Antibody Fv designs against a BspA family surface protein

The target is a BspA family leucine-rich repeat surface protein from Acinetobacter baumannii.

Target sequence: NKPINDWDIRNVLSFRGFMQGATSFNQDLSTWPAKFNVNSDIADVSAAPNWSTENYDQYLNALWLDVGTTRQNEWATGTSPRTIYALAKRSAASQAAVSGLIGAGWTIVDGGLV

Starting Fv, numbered sequentially along each chain: VH: QVQLQQSGAELVKPGASVKLSCKASGYDISLFNMYWVKQRPGQGLEWIGEIKPFIDETNFNEKFKSKATLTVDKSSSTAYMQLSSLTSEDSAVYYCTRQLRKDYWGQGTLVTVSA VL: DIQMTQSPASLSVSVGETVTITCRASENVGKLLAWYQQKQGKSPQLLVYAASKLEDGVPSRFSGSGSGTQYSLKINSLQSEDFGSYYCQHSSKDSMTFGGGTKLEIK

Predicted complex (target, then binder):
């Protein structure tokens, strides 16, 4: 579980398998959505099996901020799947963001609400 | 299903102000950006500005920065645009629109500025 | 400010013909370019977004292309319901500018 929140990920085009076996990972990635390449496959970024509800909530909220407001038009040009895979559960704190993402055509498969 | 229902036509005098409404249904107005567009009779489309309710920010075409004010009332699910110091150049149809995943447009509100 | 130059301003064509409308941006808009159709007295309707992606429900005779500063809308085998006005719009750099429009009329 090493700090990775400040990595430069703007050129990464696929995170497939990124969290495979990452049973110790529990970091705040809320700085990452603004850095995603809109053509990147990001589904597995959220797939850490023991990610906390708080960190997953913060990630979802940051993702909706980017997708729904700051880079809304840029995401429309992207070609990657609009999918979130997570094992973590989320709380009411991210419910608005999840509603926004689903309304924008994203598919979210996760552990559900706590 | 998403709908944007705009307020009815306005006949106003020069120098007055008018407040146009755009009621959103079928989605949460607080989550999505809303845009306003002007179209004078027989002319093209002109962007006025946008409101980003999720972060409480607005962004304007410089031409309209002193003319238009944009707000959202989240409890009534209604966006508003106020136009001030009206002149004949403000006579137009005004549209609200939400442009994410699918475009949704209001039906337009005709504003006529007449002495 | 990004300027959008749309041409032609008007076009008189017959049903069955193929039409191309162009937009030139004063700077690179990164495929943040949309095409709208507007019928007399109606709200605009999206045809193409992200330069080349067709909106759901739009007939396949419409297609968009281009990158950088040059973009085109092509209408193959024009139908009677295709007459009206067409606009390009960029959405780059937190601004939106429409082209001047193209009125497509029956010859």
């Amino acid at each position: 579980n090493k700090p990775i929140n400040d990595w430069d990920i703007r050129n990464v085009l696929s995170f497939r398998g990124f969290m495979q076996g990452a049973t110790s990972f529990n970091q705040d990635l809320s700085t990452w959505p603004a850095k995603f390449n809109v053509n990147s496959d990001i589904a597995d970024v959220s797939a850490a099996p023991n990610w906390s509800t708080e960190n997953y909530d913060q990630y979802l909220n940051a993702l909706w901020l980017d997708v729904g407001t700051t880079r809304q038009n840029e995401w429309a040009t992207g070609t990657s799947p609009r999918t979130i895979y997570a094992l973590a559960k989320r709380s009411a704190a991210s419910q608005a963001a999840v509603s926004g993402l689903i309304g924008a055509g994203w598919t979210i498969v996760d552990g559900g609400l706590v | 299903q998403v709908q944007l229902q705009q307020s009815g036509a306005e006949l106003v005098k020069p120098g007055a102000s008018v407040k146009l409404s755009c009621k959103a249904s079928g989605y949460d107005i607080s989550l999505f950006n809303m845009y306003w567009v002007k179209q004078r009779p027989g002319q093209g489309l002109e962007w006025i500005g946008e409101i980003k309710p999720f972060i409480d920010e607005t962004n304007f075409n410089e031409k309209f920065k002193s003319k238009a004010t944009l707000t959202v009332d989240k409890s009534s699910s209604t966006a508003y645009m106020q136009l001030s110091s009206l002149t004949s150049e403000d006579s137009a149809v005004y549209y609200c629109t939400r442009q994410l995943r699918k475009d949704y447009w209001g039906q337009g509100t005709l504003v006529t500025v007449s002495a | 400010d990004i300027q959008m130059t749309q041409s032609p301003a008007s076009l008189s064509v017959s049903v069955g013909e193929t039409v191309t409308i162009t937009c030139r941006a004063s700077e690179n808009v990164g495929k943040l370019l949309a095409w709208y159709q507007q019928k007399q007295g109606k709200s605009p309707q999206l045809l193409v977004y992200a330069a080349s992606k067709l909106e759901d429900g739009v007939p396949s005779r419409f297609s968009g292309s281009g990158s950088g500063t040059q973009y085109s809308l092509k209408i193959n085998s024009l139908q009677s319901e295709d007459f009206g006005s067409y606009y390009c719009q960029h959405s780059s750099k937190d601004s939106m500018t429409f082209g001047g429009g193209t009125k497509l009329e029956i010859k």

All structures and binding effects here are computed estimates, not measurements, and would need confirming by experiment.

Design 1. Swapped into the starting Fv, H:leucine 100 to valine in the heavy chain and L:leucine 32 to lysine in the light chain are predicted to boost binding. The start has no reliable pose, but now H:Val100 in CDR-H3 packs against target Gln72 and Ala104 (target residues carry no prefix). L:Lys32 in CDR-L1 forms a salt bridge with Glu74, which leucine cannot do. Either replacement could be responsible, and both carry forward in the reference, the best design so far.

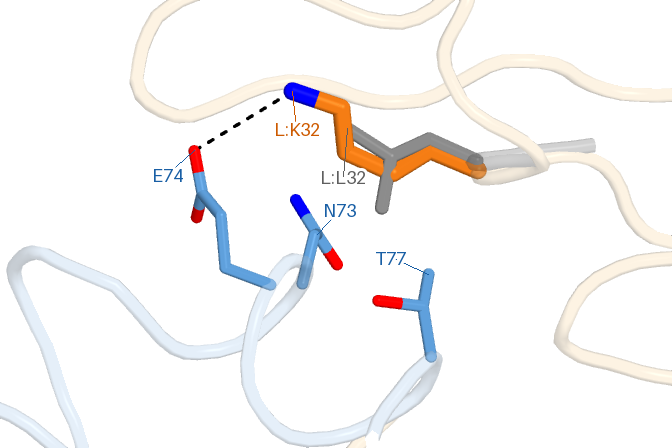
L:leucine 32 to lysine, with the old side chain gray, the new one orange, and target Asn73, Glu74 and Thr77 blue. The close-ups each come from a single predicted structure, whose polar contacts are dashed; a bond that most other predictions lack is treated as absent in the text.

Design 2. H:valine 100 to tyrosine probably impairs binding, by a large predicted margin. Valine rests against Gln72 and Ala104, whereas the tyrosine variant has no dependable pose. The larger ring may be hard to accommodate in this version of the binder. The reference stays.

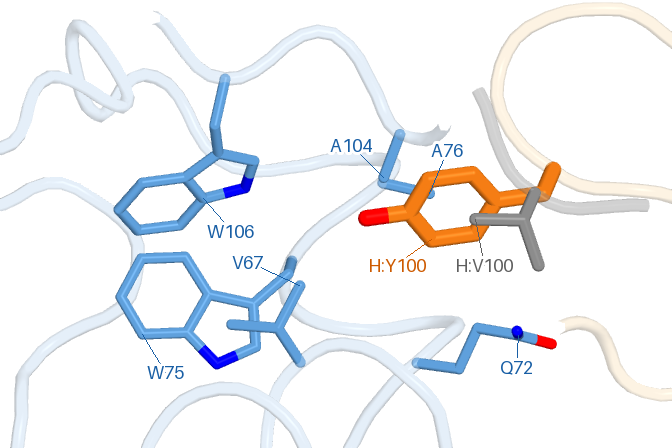
H:valine 100 to tyrosine, with target Val67, Gln72, Trp75 and Ala104.

Design 3. H:phenylalanine 32 to lysine and H:phenylalanine 54 to tyrosine on the binder: predicted binding far down against the reference. H:Phe32 in CDR-H1 lies against Trp64, Gly100 and Gly103, and H:Phe54 in CDR-H2 against Trp64, Leu65 and Thr69. The variant cannot be placed reliably. A charge or a hydroxyl may be costly on these mostly nonpolar patches, and neither is kept.

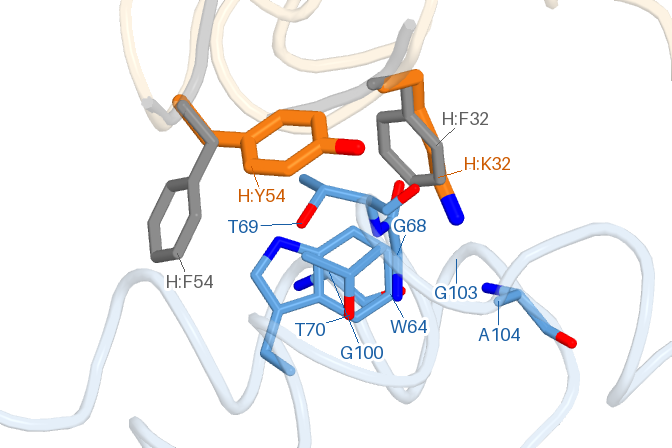
H:phenylalanine 32 to lysine and H:phenylalanine 54 to tyrosine, laid onto the reference pose near target Trp64, Thr69 and Gly103.

Design 4. With H:glutamine 99 to methionine and H:valine 100 to leucine, the binder is predicted to hold the target much less firmly. In the reference, the H:Gln99 backbone hydrogen bonds to Gln72, which H:Val100 also touches. No convincing pose remains. Leucine also occupies this position in the unsettled start, so it may fit poorly, but methionine could share the blame.

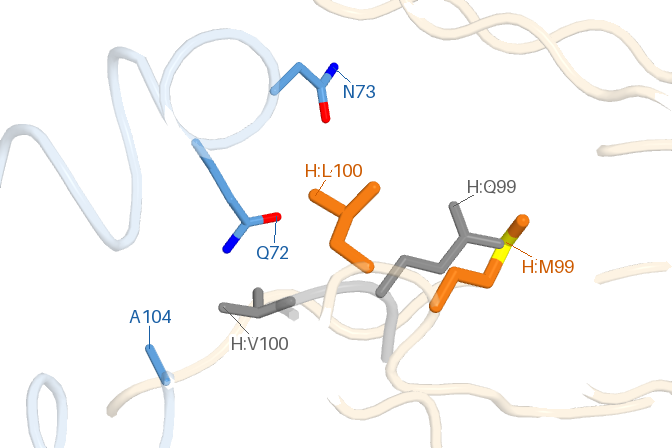
H:glutamine 99 to methionine and H:valine 100 to leucine, with target Gln72, Asn73 and Ala104.

Design 5. In this binder, H:phenylalanine 32 to glutamate with H:arginine 101 to tyrosine sharply reduces predicted binding. H:Arg101 in CDR-H3 sits near the like charge of target Arg82, so tyrosine could relieve some repulsion. However, glutamate puts a charge where a ring covers Trp64, Gly100 and Gly103, a plausible reason why the pose becomes uncertain. Both are dropped.

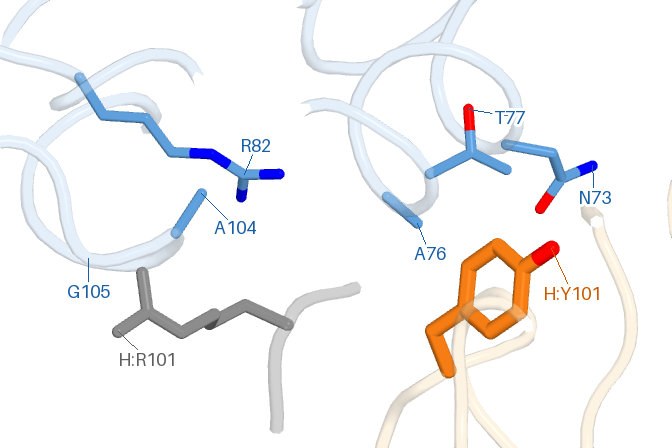
H:arginine 101 to tyrosine, laid onto the reference pose near target Ala76, Thr77 and Arg82.

Design 6. Swapped into the reference, H:phenylalanine 54 to aspartate and H:valine 100 to alanine are expected to impair binding severely. Aspartate offers a carboxylate to the Trp64 and Leu65 patch, while alanine has less reach toward Gln72 and Ala104. The variant finds no clear pose, perhaps because both sites lose nonpolar surface.

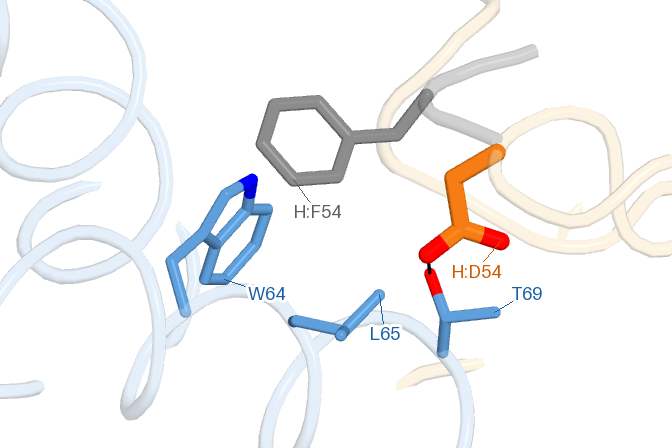
H:phenylalanine 54 to aspartate, with target Trp64, Leu65 and Thr69.

Design 7. H:phenylalanine 54 to leucine probably improves binding, as modelled. Leucine keeps Leu65 and Thr69 but gives up Trp64. Nearby, H:Lys52 gains contact with Thr69, while H:Leu31 leaves Ser99. A smaller side chain that is still hydrophobic may let CDR-H2 settle better around Thr69. This design becomes the reference.

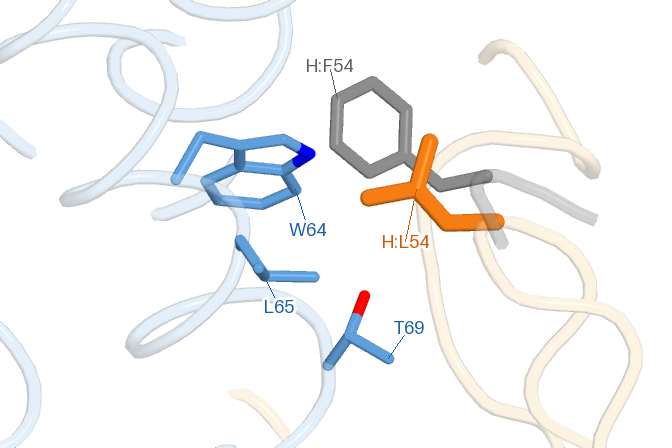
H:phenylalanine 54 to leucine, with target Trp64, Leu65 and Thr69.

Design 8. H:valine 100 to tyrosine and H:aspartate 103 to arginine on the binder: predicted binding far up against the reference. H:Tyr100 keeps Gln72 and Ala104, reaches Trp64 and Gly68, and hydrogen bonds to the Gly68 backbone. Also in CDR-H3, H:Arg103 bonds to the Ala76 backbone, whereas the shorter aspartate has no lasting contact. H:Arg98 gains a bond to the Gly103 backbone, and H:Leu31 loses its packing with Trp64. Given design 2, tyrosine seems to need H:Arg103, H:Leu54 or both. The two replacements enter the reference.

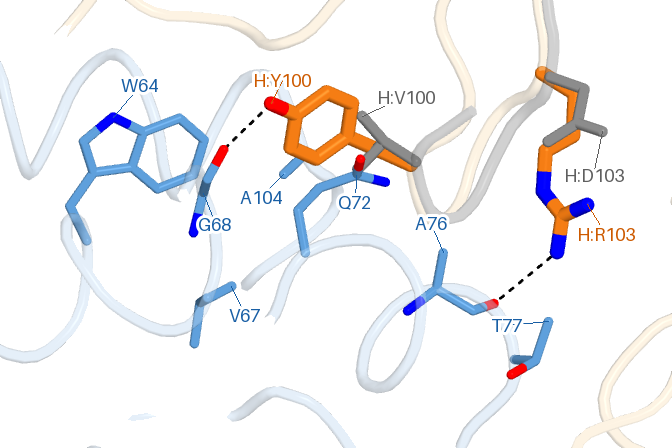
H:valine 100 to tyrosine and H:aspartate 103 to arginine, with target Trp64, Gly68, Gln72 and Ala76.

Design 9. With H:tyrosine 100 to serine and L:glycine 30 to threonine, the binder is expected to hold the target far less firmly. Serine only grazes Gln72, Ala76 and Ala104, and CDR-L1 loses a faint contact with Asn39. H:Leu54 also leaves Thr69, and H:Gln99 loses its bond to Gln72. The missing ring is the likelier cause, though it is not isolated.

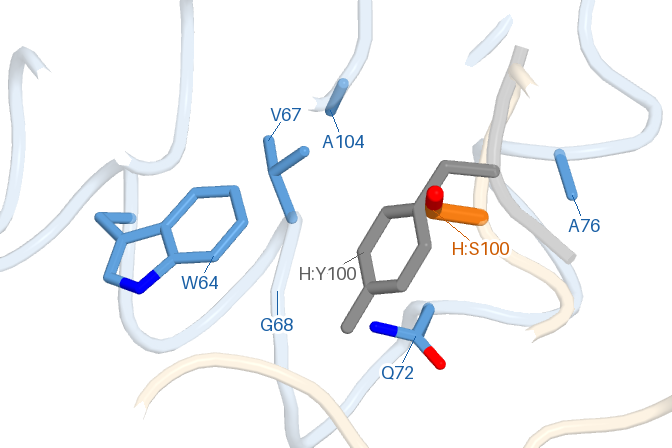
H:tyrosine 100 to serine, with target Trp64, Gly68, Gln72 and Ala104.

Design 10. In this binder, H:leucine 31 to glutamine with L:serine 92 to isoleucine greatly reduces computed binding. H:Leu31 in CDR-H1 touches Ala96 and bonds through its backbone to Trp64, and the L:Ser92 backbone in CDR-L3 bonds to Asn73. The variant has no trustworthy pose. Added polarity or bulk may shift the loops that present these backbone groups.

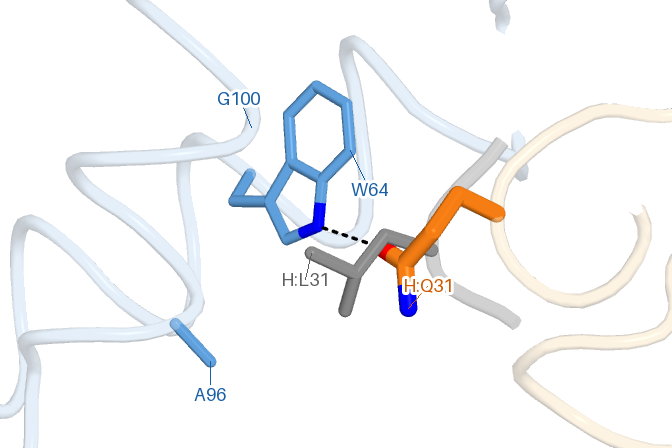
H:leucine 31 to glutamine, with target Trp64, Ala96 and Gly100.

Design 11. Swapped into the reference, H:leucine 31 to methionine and H:asparagine 33 to isoleucine strongly impair predicted binding. H:Asn33 in CDR-H1 bonds to the Thr69 backbone and lies against Gln72. Isoleucine has no polar side chain for that bond, and methionine may fit differently at Ala96. Either could explain why no reliable pose emerges.

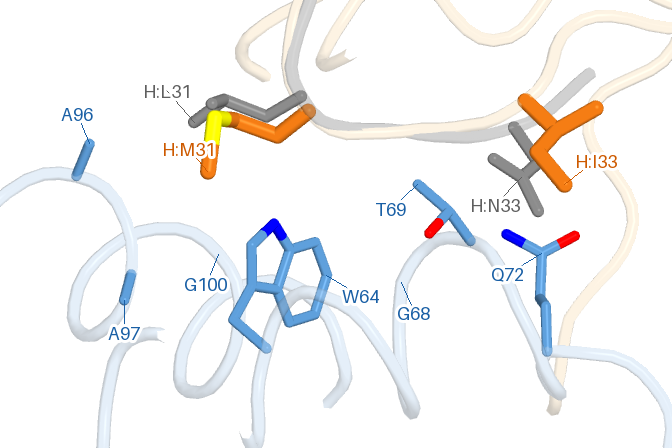
H:leucine 31 to methionine and H:asparagine 33 to isoleucine, with target Trp64, Thr69, Gln72 and Ala96.

Design 12. H:lysine 52 to arginine with H:tyrosine 100 to valine probably impairs binding, and the computed drop is large. Arginine keeps lysine's contact with Thr69, but valine retains only Gln72. H:Arg98 and H:Gln99 lose their bonds to Gly103 and Gln72, and H:Arg101 no longer packs against Arg82. This suggests that tyrosine helps seat the whole of CDR-H3, although H:Arg52 may contribute to the drop.

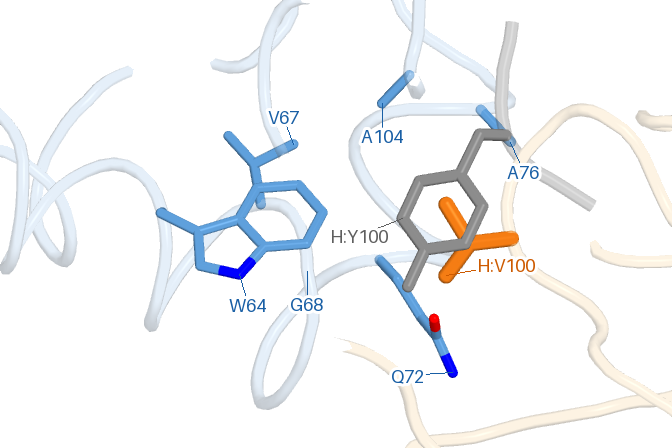
H:tyrosine 100 to valine, with target Trp64, Gly68, Gln72 and Ala104.

Design 13. L:serine 95 to asparagine on the binder: predicted binding about flat against the reference. The backbone hydrogen bond from this CDR-L3 position to Asn73 gives way to a glancing contact, so that bond appears dispensable. The reference keeps serine.

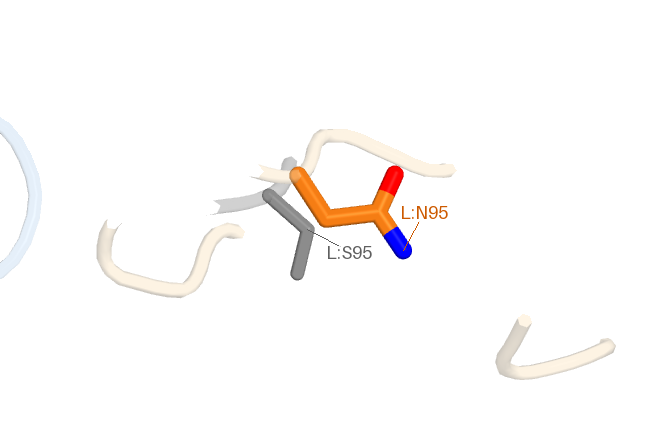
L:serine 95 to asparagine, with no target residue near enough to draw.

Design 14. With H:asparagine 33 to isoleucine and L:alanine 50 to leucine, the modelled binder holds the target much less firmly. The amide that bonds to Thr69 is removed, and leucine may crowd Thr79, which L:Ala50 in CDR-L2 already touches. The pose is uncertain, as in design 11. That casts suspicion on H:Ile33, though neither design tests it alone.

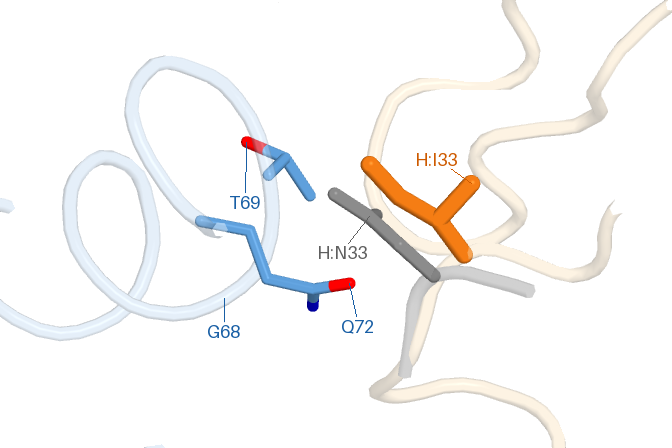
H:asparagine 33 to isoleucine, with target Gly68, Thr69 and Gln72.

Design 15. In this binder, H:tyrosine 35 to histidine with H:tyrosine 100 to valine reduces predicted binding. H:His35 in CDR-H1 keeps the hydrogen bond to Gln72 and adds one to Asn73, but loses the packing. Valine retains Gln72 and Ala104 without Trp64 or Gly68. H:Leu54 leaves Thr69, and the H:Gln99 bond to Gln72 goes. The new polar contact apparently cannot offset these losses.

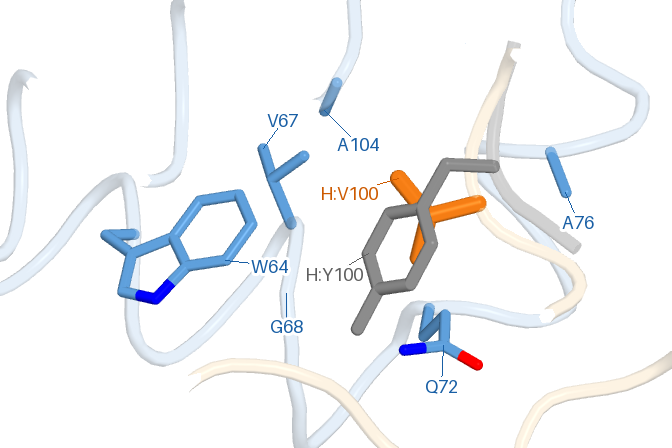
H:tyrosine 100 to valine, among target Trp64, Val67, Gly68 and Gln72.

Design 16. Swapped into the reference, H:leucine 31 to phenylalanine is predicted to impair binding greatly. The ring still meets Ala96, but the backbone bond to Trp64 disappears. H:Tyr100 also loses Trp64, and L:Lys93 its backbone bond to Glu74. The bulky ring may push CDR-H1 out of position.

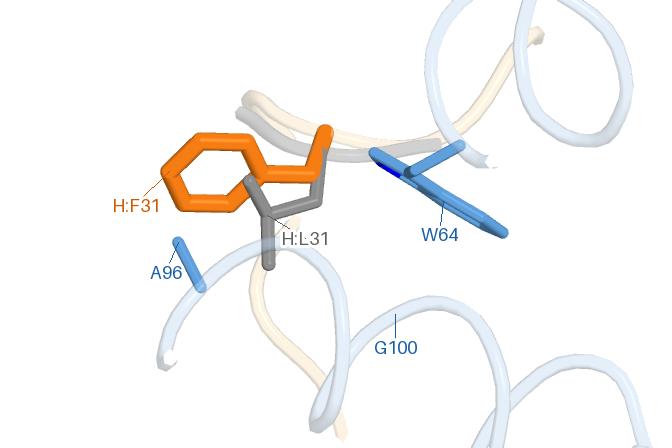
H:leucine 31 to phenylalanine, with target Trp64, Ala96 and Gly100.

Design 17. H:phenylalanine 32 to methionine probably impairs binding, by the computed estimate. Both side chains touch Trp64, Gly100, Gly103 and Ala104, so the contacts do not explain the result. A flat, rigid ring may cover this glycine-rich helical surface better than a flexible chain.

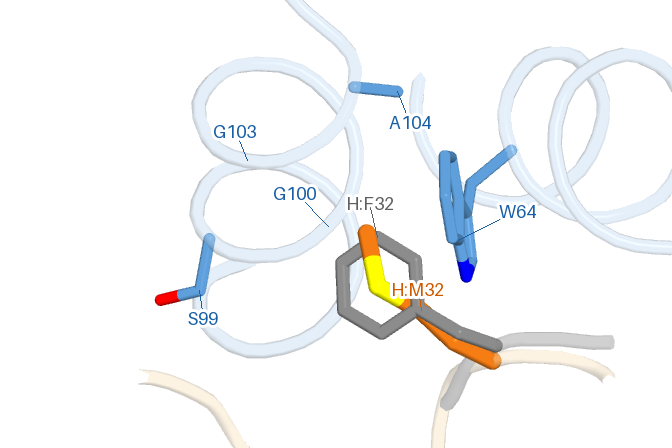
H:phenylalanine 32 to methionine, with target Trp64, Gly100, Gly103 and Ala104.

Design 18. L:lysine 93 to serine on the binder: predicted binding roughly level with the reference. This CDR-L3 position loses its backbone bond to Glu74 and only brushes Thr70, Asn73 and Glu74. L:Ala50 gains Thr77, while H:Tyr100 loses Trp64 and H:Arg103 its bond to Ala76. Some of these losses also occur in design 16, which suggests that the damage there comes from the fit at H:31 itself. The reference stays.

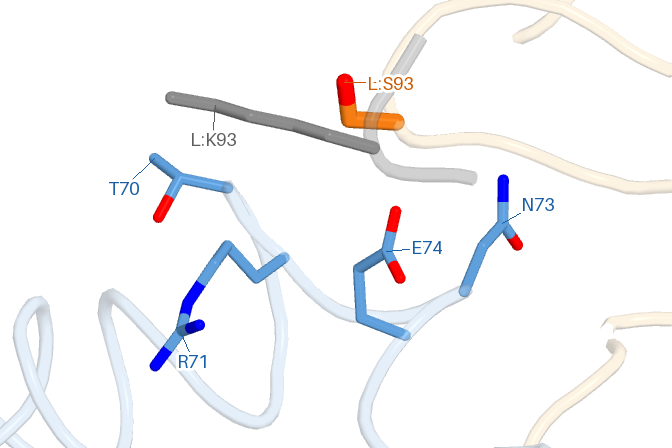
L:lysine 93 to serine, with target Thr70, Arg71, Asn73 and Glu74.

The best overall is design 8, predicted to bind far better than the start and modelled with a confident interface. It differs from the start by H:Leu54, H:Tyr100, H:Arg103 and L:Lys32.

Final sequences: VH: QVQLQQSGAELVKPGASVKLSCKASGYDISLFNMYWVKQRPGQGLEWIGEIKPLIDETNFNEKFKSKATLTVDKSSSTAYMQLSSLTSEDSAVYYCTRQYRKRYWGQGTLVTVSA VL: DIQMTQSPASLSVSVGETVTITCRASENVGKKLAWYQQKQGKSPQLLVYAASKLEDGVPSRFSGSGSGTQYSLKINSLQSEDFGSYYCQHSSKDSMTFGGGTKLEIK

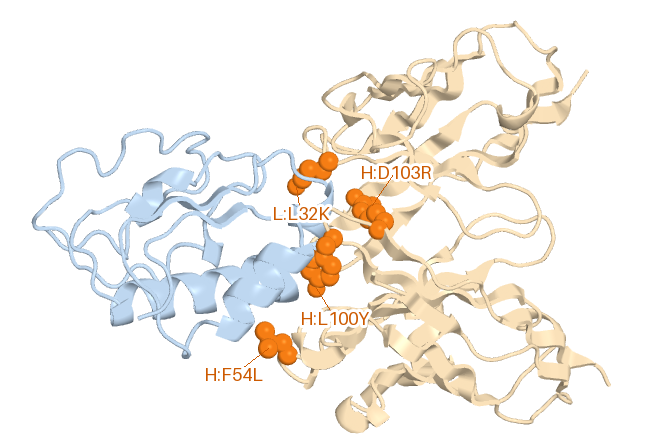
The whole final complex, with the target pale blue, the binder pale orange, and side chains that differ from the start as orange spheres.

The predictions favor a binder whose heavy chain covers the helical surface around target Trp64, Gly68, Gln72 and Gly100 to Ala104. They prefer phenylalanine at H:32, leucine at H:31, and a moderate hydrophobe such as leucine at H:54 beside Thr69. Tyrosine at H:100 supplies broad packing and a hydrogen bond, but is favored only in the design background that includes H:Leu54 and H:Arg103.

Around that core, the favored design places polar side chains against the target backbone: H:Asn33 at Thr69, H:Arg98 at Gly103 and H:Arg103 at Ala76. H:Tyr35 and the H:Gln99 backbone engage Gln72. The light chain lines Asn73, Glu74 and Thr79, and tolerates the polar replacements tried at L:93 and L:95. L:Lys32 is retained, although its early salt bridge is not among the final contacts.

The predictions argue against an aromatic ring at H:31 and methionine at H:32, each tested alone. Less directly, because the evidence comes from paired replacements, they disfavor charge at H:32 or H:54, isoleucine at H:33, and shrinking H:Tyr100 once it is seated.